# Fitting a minibinder to a monooxygenase surface

The surface in question ran from a helical patch, across a loop, to the edge of a strand on an antibiotic biosynthesis monooxygenase from Chloroflexota. All structures and outcomes here were computed, with no experiment behind them.

Target sequence (possibly one domain): MITEIAIFTAVAGKEEELAQGIIRGLDVIRQHPECISAHVTRCIEQPGRFMVTNSWSTLEAHTVDFREGPLFPQWRSHITGLFEGAPEVFHYQAF

Starting binder, 94 residues: GVETLIEILKFELRNSGDEQEALNSAINIIEEAYKNGELSSEDIVKIIKVLIEEIKDKSYKLDLLWFFKDKFEERASKEEKEEIKEILYKVYKD

In silico complex, binder last:
Amino acid sequence: MITEIAIFTAVAGKEEELAQGIIRGLDVIRQHPECISAHVTRCIEQPGRFMVTNSWSTLEAHTVDFREGPLFPQWRSHITGLFEGAPEVFHYQAF
Amino acid sequence: GVETLIEILKFELRNSGDEQEALNSAINIIEEAYKNGELSSEDIVKIIKVLIEEIKDKSYKLDLLWFFKDKFEERASKEEKEEIKEILYKVYKD
């Protein structure tokens, strides 16, 4: 089991739109058979900063199967134009 | 100019110990320059074509291509869209 952490920073003035877009987009991510769970939390100190926390069966389930599959464009369509740059993404495993 | 920016971004990607960080920095620079009127959509496609060759990790190549699709595709010419589509196919096949 691998935990994905993806950080999104909203375009100024689009914070609520990004929040709702992520919530809707998580329903797309949850359709993937290797997605164990998907959640979003909002930074208290910087309310335009969001942390998406997803669990995957394997690293490749996210980085290959999901990202190269048909669900990825559906996920991105909910958040297109609402965040700055690219998301900051790292993967974590239990030790 | 565009050529100078390209050389700076290539250097950063080649010499970074963290390819994701270098790519995210490059994306921020490109987006800011575009917002300021310093780059055309043609310039952005030229930059992408060069940077795709410098990026080693397939996932980060895809991040760069999705950055284009998220931010610039609707304003890009038909020819520019075709160029990016061909690059995307090539990356997926690798």

The starting binder had no reliable docked position. Each candidate added mutations to the best design so far and was compared with it.

## The target loop and binder helix 4

Re: N36Q with K71H, this binder was predicted to bind more tightly. H71, on helix 4, lay against target E84 and hydrogen-bonded to the target's G85 backbone, while Q36 on helix 2 made no lasting contact. That pointed to the histidine, though it was not tested alone. Both mutations were kept.

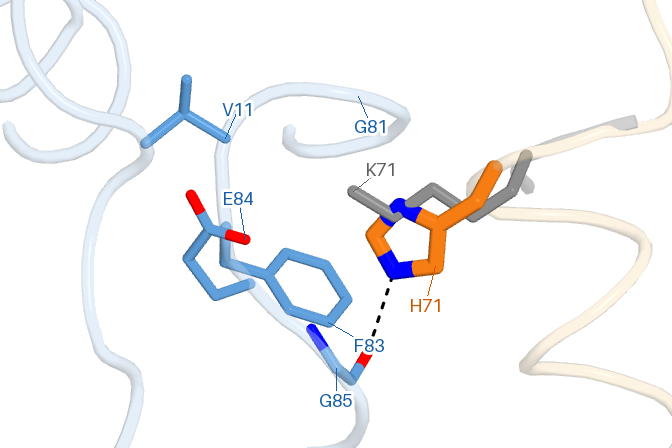
K71H near target E84 and G85, with the old side chain gray, the new one orange and target residues blue. The close-ups each come from a single predicted structure, whose polar contacts are dashed; a bond that most other predictions lack is treated as absent in the text.

With I27L and D70Q, the binder was modelled to bind far less readily, and its docking became uncertain. I27 on helix 2 had rested on target G85. D70 on helix 4 had salt-bridged target R76, packed against target F83 and shared a backbone hydrogen bond with target G81. Neutral glutamine could not supply that charge pair.

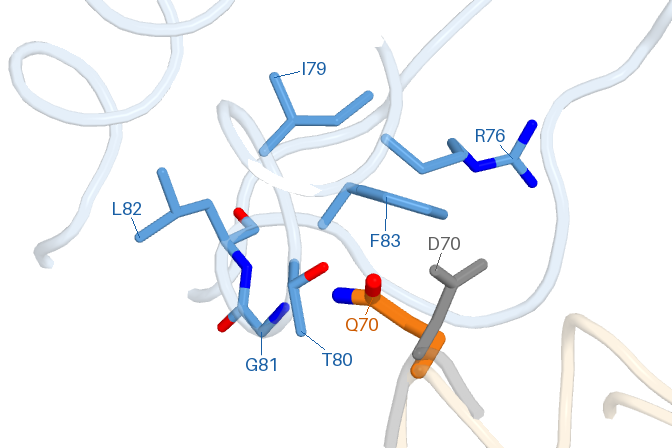
D70Q laid onto the earlier pose, near target R76, G81 and F83.

For predicted binding, L62N with D70N was a large step backward, leaving no dependable pose. L62 on helix 4 had only grazed target R67 and E68. Asparagine nearly matches aspartate in shape, so the missing charge opposite target R76 was again a suspect.

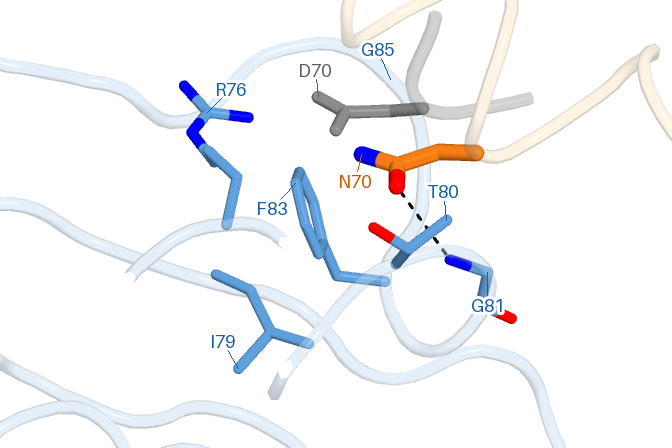
D70N beside target R76, G81 and F83.

When K58R and K69R went into helix 4, predicted affinity fell steeply and the binder no longer settled in place. K58 had salt-bridged target E68, while K69 had just brushed target T80. Both swaps preserved charge, so the contacts offered no clear explanation.

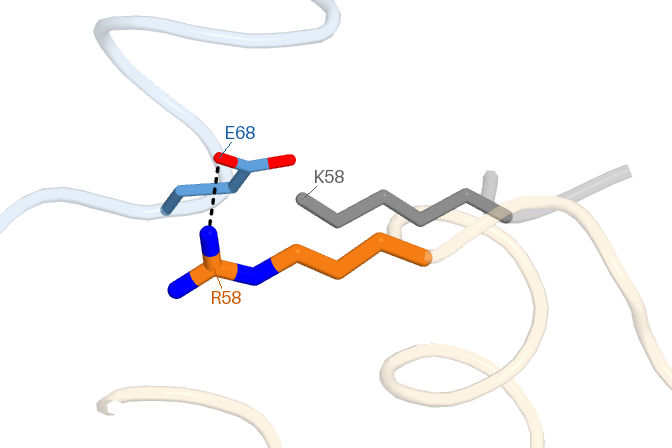
K58R beside target E68.

The combination of E31P, K58L, D63F and F67V seemed to hurt predicted binding badly, and no clear pose survived. It removed K58's salt bridge to target E68 and D63's to target R67, and shrank F67, which had covered target G85 from helix 4. Proline also risked distorting helix 2, where E31 had hydrogen-bonded to the target's G85 backbone.

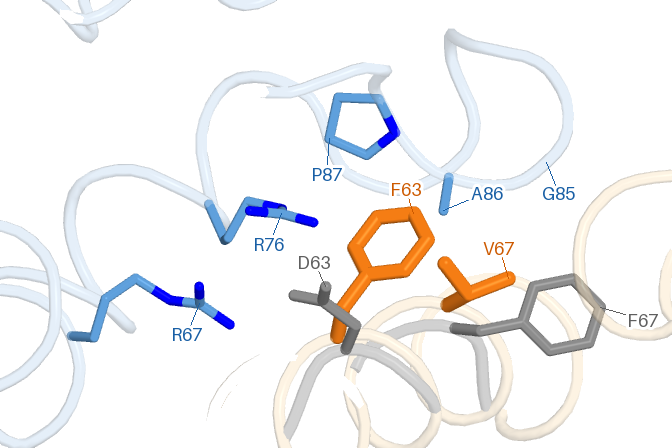
D63F and F67V laid onto the earlier pose, near target R67 and G85.

## The acidic residues on either side

Re: E31R, L62V and D63E, the prediction was looser binding, with uncertain docking. Arginine should have relieved the repulsion between E31 and target E84. Any benefit was perhaps outweighed by disturbing position 31's hydrogen bond, or by lengthening the acid that paired with target R67.

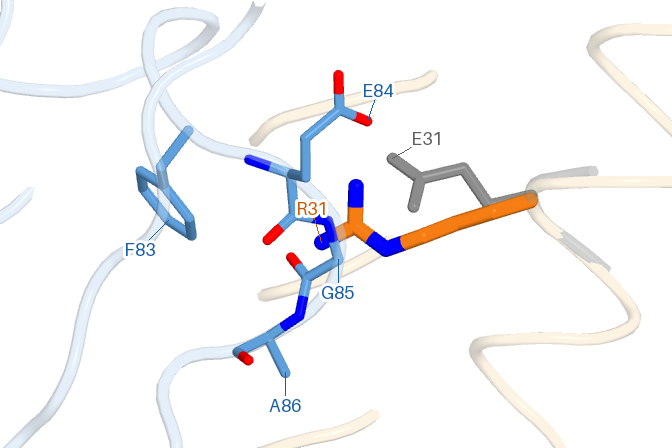
E31R laid onto the earlier pose, near target E84 and G85.

Given E3D and Y92K, the binder was expected to bind more readily. Position 3 on helix 1 stayed clear of the target, while K92 on helix 5 leaned on target E68 as tyrosine had. A positive charge near that glutamate plausibly helped, though no salt bridge appeared. Both mutations were carried forward.

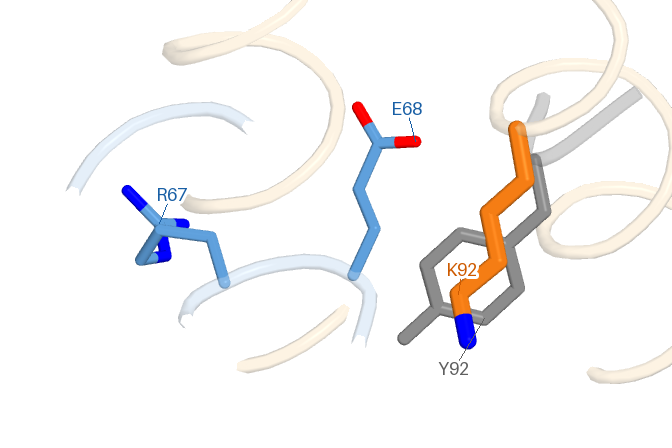
Y92K near target R67 and E68.

## Around target R76 and F83

In terms of computed binding, I27M, W66F, K69R and D70Q together were a major setback, with no trustworthy pose. W66 on helix 4 had packed against target F72, P73 and R76, and phenylalanine offered less surface. D70's charge went too, so the blame could not be divided.

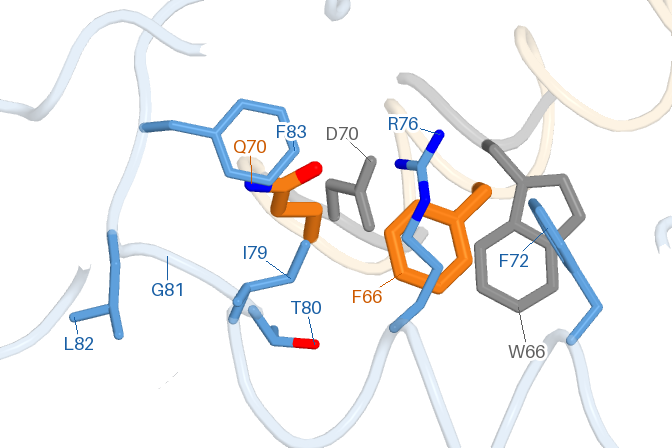
D70Q and W66F near target F72, R76 and F83.

When L62K, F67Y, D70Q and H71N went in, predicted affinity dropped sharply and docking became unreliable. Lysine put a positive charge near target R67. The other three mutations altered F67's packing on target G85, H71's hydrogen bond to that glycine, and D70's pairing with target R76.

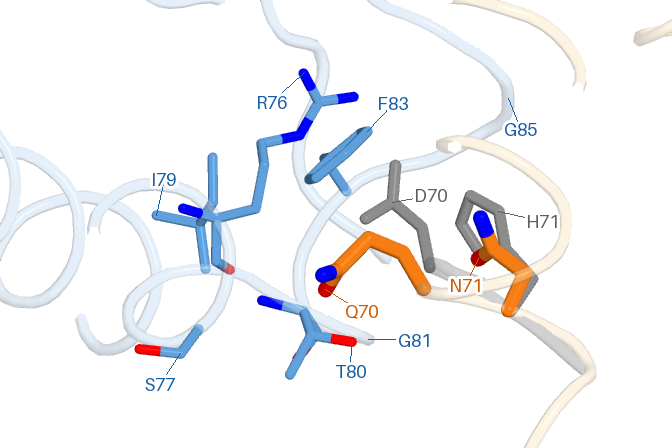
D70Q and H71N laid onto the earlier pose, near target R76, F83 and G85.

The D70T and H71V pair appeared very damaging to modelled binding, and the binder lost its defined position. Threonine could not salt-bridge target R76, and valine's side chain could not hydrogen-bond to target G85. Both are also beta-branched, which tends to suit helices poorly.

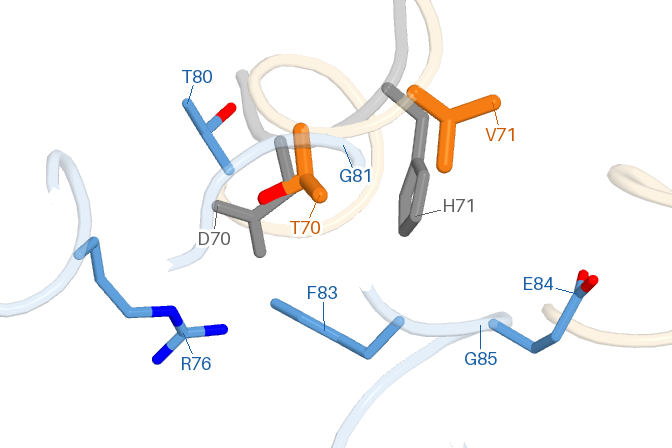
D70T and H71V laid onto the earlier pose, near target R76 and G85.

## Target R67 and G85

Re: S59Q with K85E, tighter binding was predicted. S59 on helix 4 had hardly reached target T63 and R67. The longer glutamine packed against T63 and hydrogen-bonded to both its backbone and R67, probably explaining the gain, since binder E85 on helix 5 made no stable contact. Binder Q20 also gained packing on target F90, and H71 on target F83. Both mutations stayed.

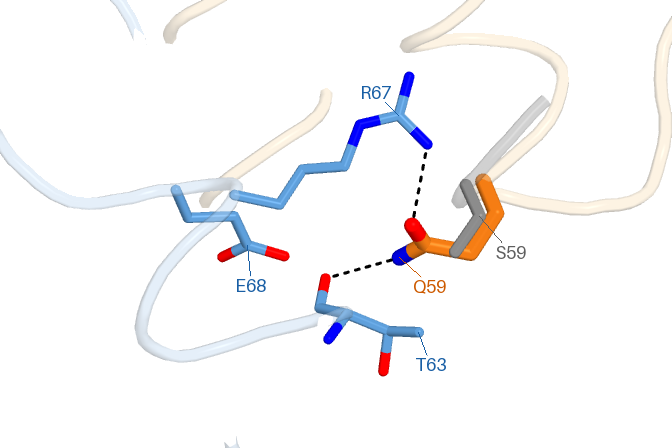
S59Q beside target T63 and R67.

Carrying F67L and D70I, the binder was computed to bind much less readily, without a convincing pose. Leucine replaced the flat ring over target G85, and isoleucine put a hydrocarbon where target R76 had found an opposite charge.

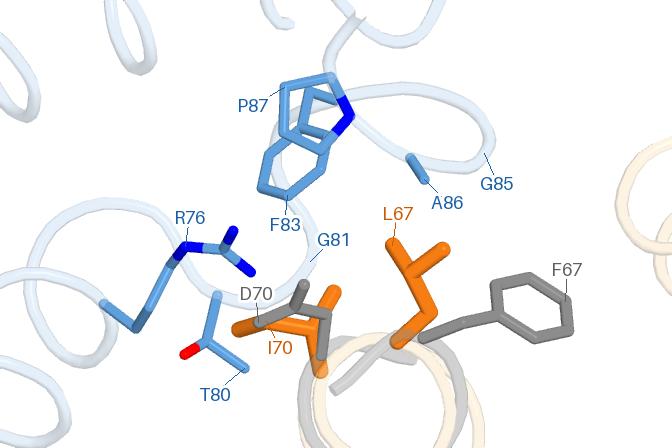
D70I and F67L laid onto the earlier pose, near target R76 and G85.

For expected binding, D63P with F67N was a long step backward, and the docking was unresolved. Proline removed the salt bridge to target R67 and may have kinked helix 4. Asparagine offered target G85 little nonpolar surface.

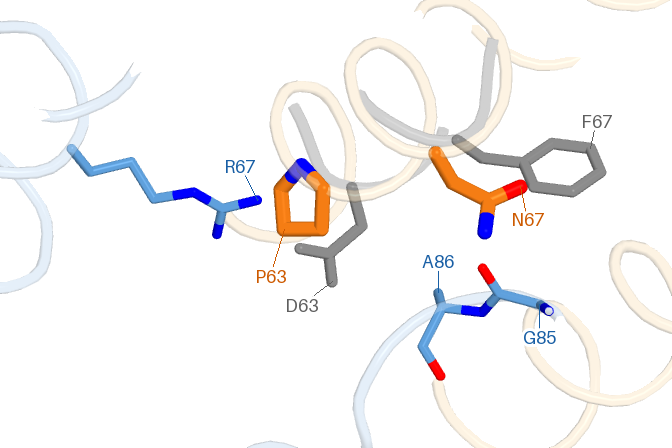
D63P and F67N laid onto the earlier pose, near target R67 and G85.

## Helix 2 along the target loop

When E31D and K92H went in, predicted affinity roughly held. The shorter D31 lost the hydrogen bond to target G85 and still sat near the like-charged target E84. H92 kept the packing on target E68 but dropped a hydrogen bond that K92 by then made to its backbone. Neither bond looked essential, and the earlier design was retained.

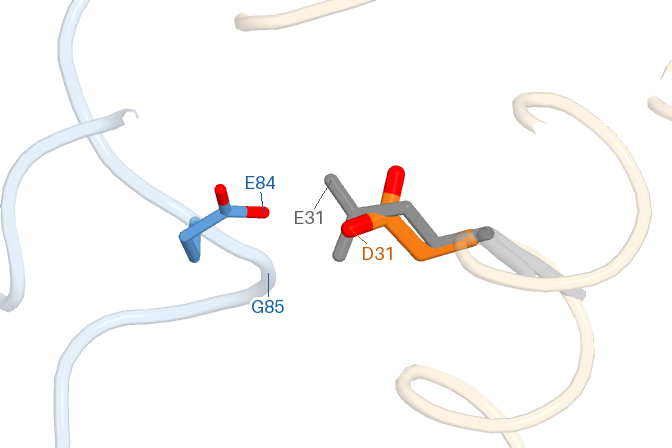
E31D near target E84 and G85.

The set N28L, E31Q, K35R and K81R seemed to help predicted binding. Q31 kept the hydrogen bond to target G85 while shedding the charge that opposed target E84. L28 added packing on that glutamate, and R35 preserved lysine's salt bridge to it. R81 on helix 5 stayed off the target, and H71 lost its packing on target F83. Better surroundings for target E84 were the likely benefit, and all four mutations were kept.

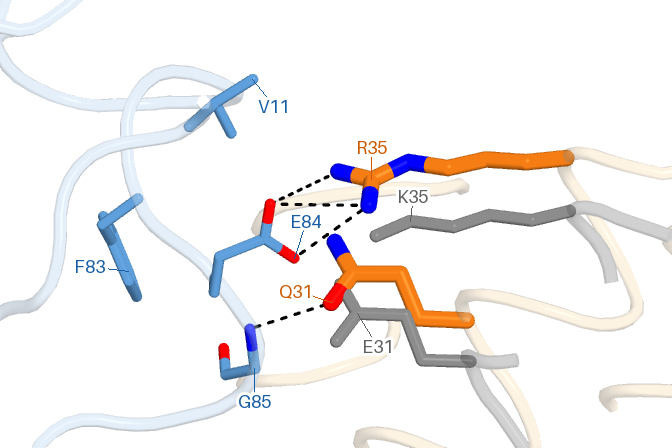
E31Q and K35R near target E84 and G85.

## Both ends of the helix 4 contact

Re: N24V, K58P, Q59M and H71N, the model predicted far looser binding and no settled pose. N24 on helix 2 had only skimmed target A86, P87 and E88. The likelier costs were K58's salt bridge to target E68, Q59's hydrogen bonds to target T63 and R67, and H71's hold on target G85.

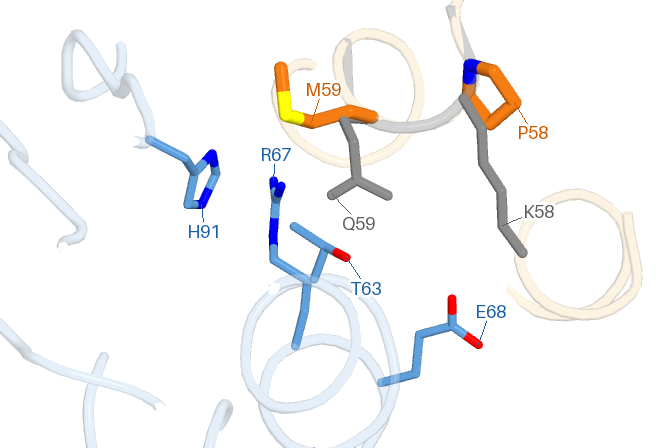
Q59M and K58P laid onto the earlier pose, near target T63, R67 and E68.

With W66Y and D70S, the binder was expected to bind far less readily, and its placement became doubtful. Both positions had touched target R76, which now would have met a smaller ring and no acid.

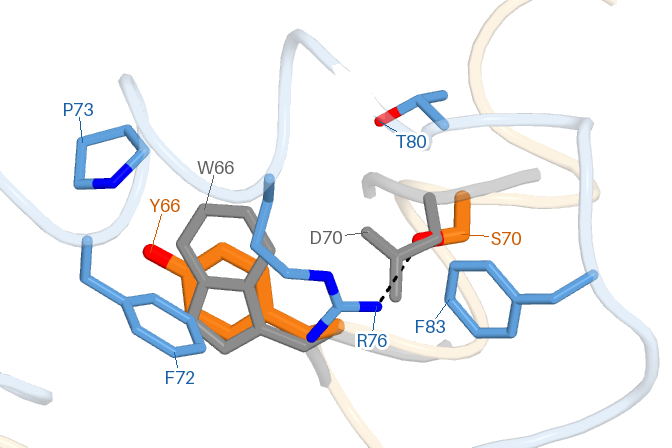
W66Y and D70S near target F72, P73 and R76.

## Where the loop meets the strand

In terms of predicted binding, I27T, L28F, L62A and D63I were a step backward, although the binder stayed docked. T27 still packed on target G85 and A62 on target R67, and Q20 gained contact with target V89. However, F28 lost touch with target E84, I63 gave up the salt bridge to target R67, and Q59 came away from target T63. Those losses probably outweighed the gain.

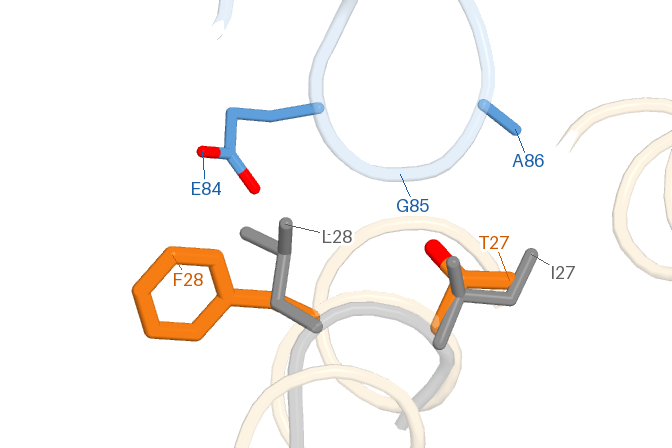
I27T and L28F near target E84, G85 and A86.

When N24V, I27S and S41A went in, predicted affinity rose. S27 packed on target G85 and A86 and hydrogen-bonded to the A86 backbone, which isoleucine's side chain could not do. V24 still only skimmed the target, and A41 on helix 3 stayed clear. Q20 gained packing on target V89, and H71 a hydrogen bond to the target's F83 backbone. Serine was the likeliest contributor, and all three mutations were kept.

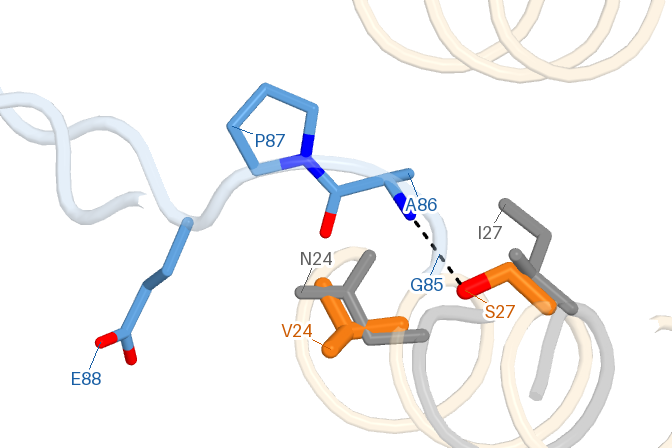
I27S and N24V near target G85, A86, P87 and E88.

## What this target wanted

That last candidate was the best overall, with a confidently modelled interface and far better predicted binding than the start.

Final binder: GVDTLIEILKFELRNSGDEQEALVSASLIIQEAYRQGELSAEDIVKIIKVLIEEIKDKQYKLDLLWFFKDHFEERASKEEREEIEEILYKVKKD

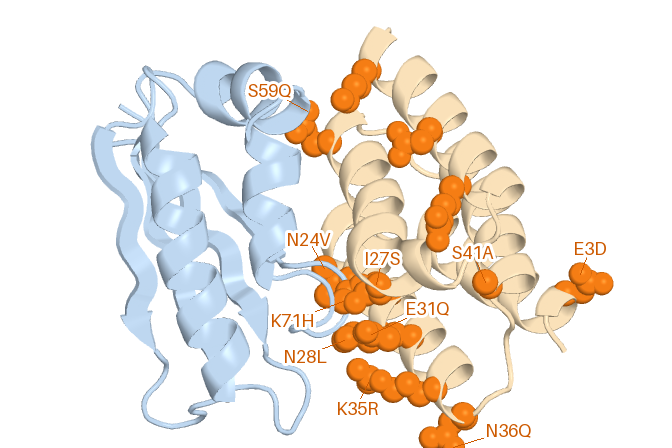
The final complex, with the target pale blue, the binder pale orange and side chains that differ from the start as orange spheres.

The predictions favored charge pairs along binder helix 4: K58 with target E68, D63 with target R67, and D70 with target R76. Between them, they favored glutamine at 59 reaching target T63 and R67, tryptophan at 66 against target F72, P73 and R76, and phenylalanine at 67 over target G85.

Along the target's exposed backbone, they favored hydrogen-bonding residues: binder H71 for target F83 and G85, Q31 for G85, S27 for A86, and Q20 for V89. Around target E84, they preferred leucine at binder position 28, a neutral amide at 31 and a positive charge at 35.

They argued against prolines in the contacting helices and against replacing binder D63, W66, F67, D70 or H71. Every candidate that lost D70 fared far worse, though each carried other mutations too. Even conservative swaps, such as K58R with K69R, were not safe in these models.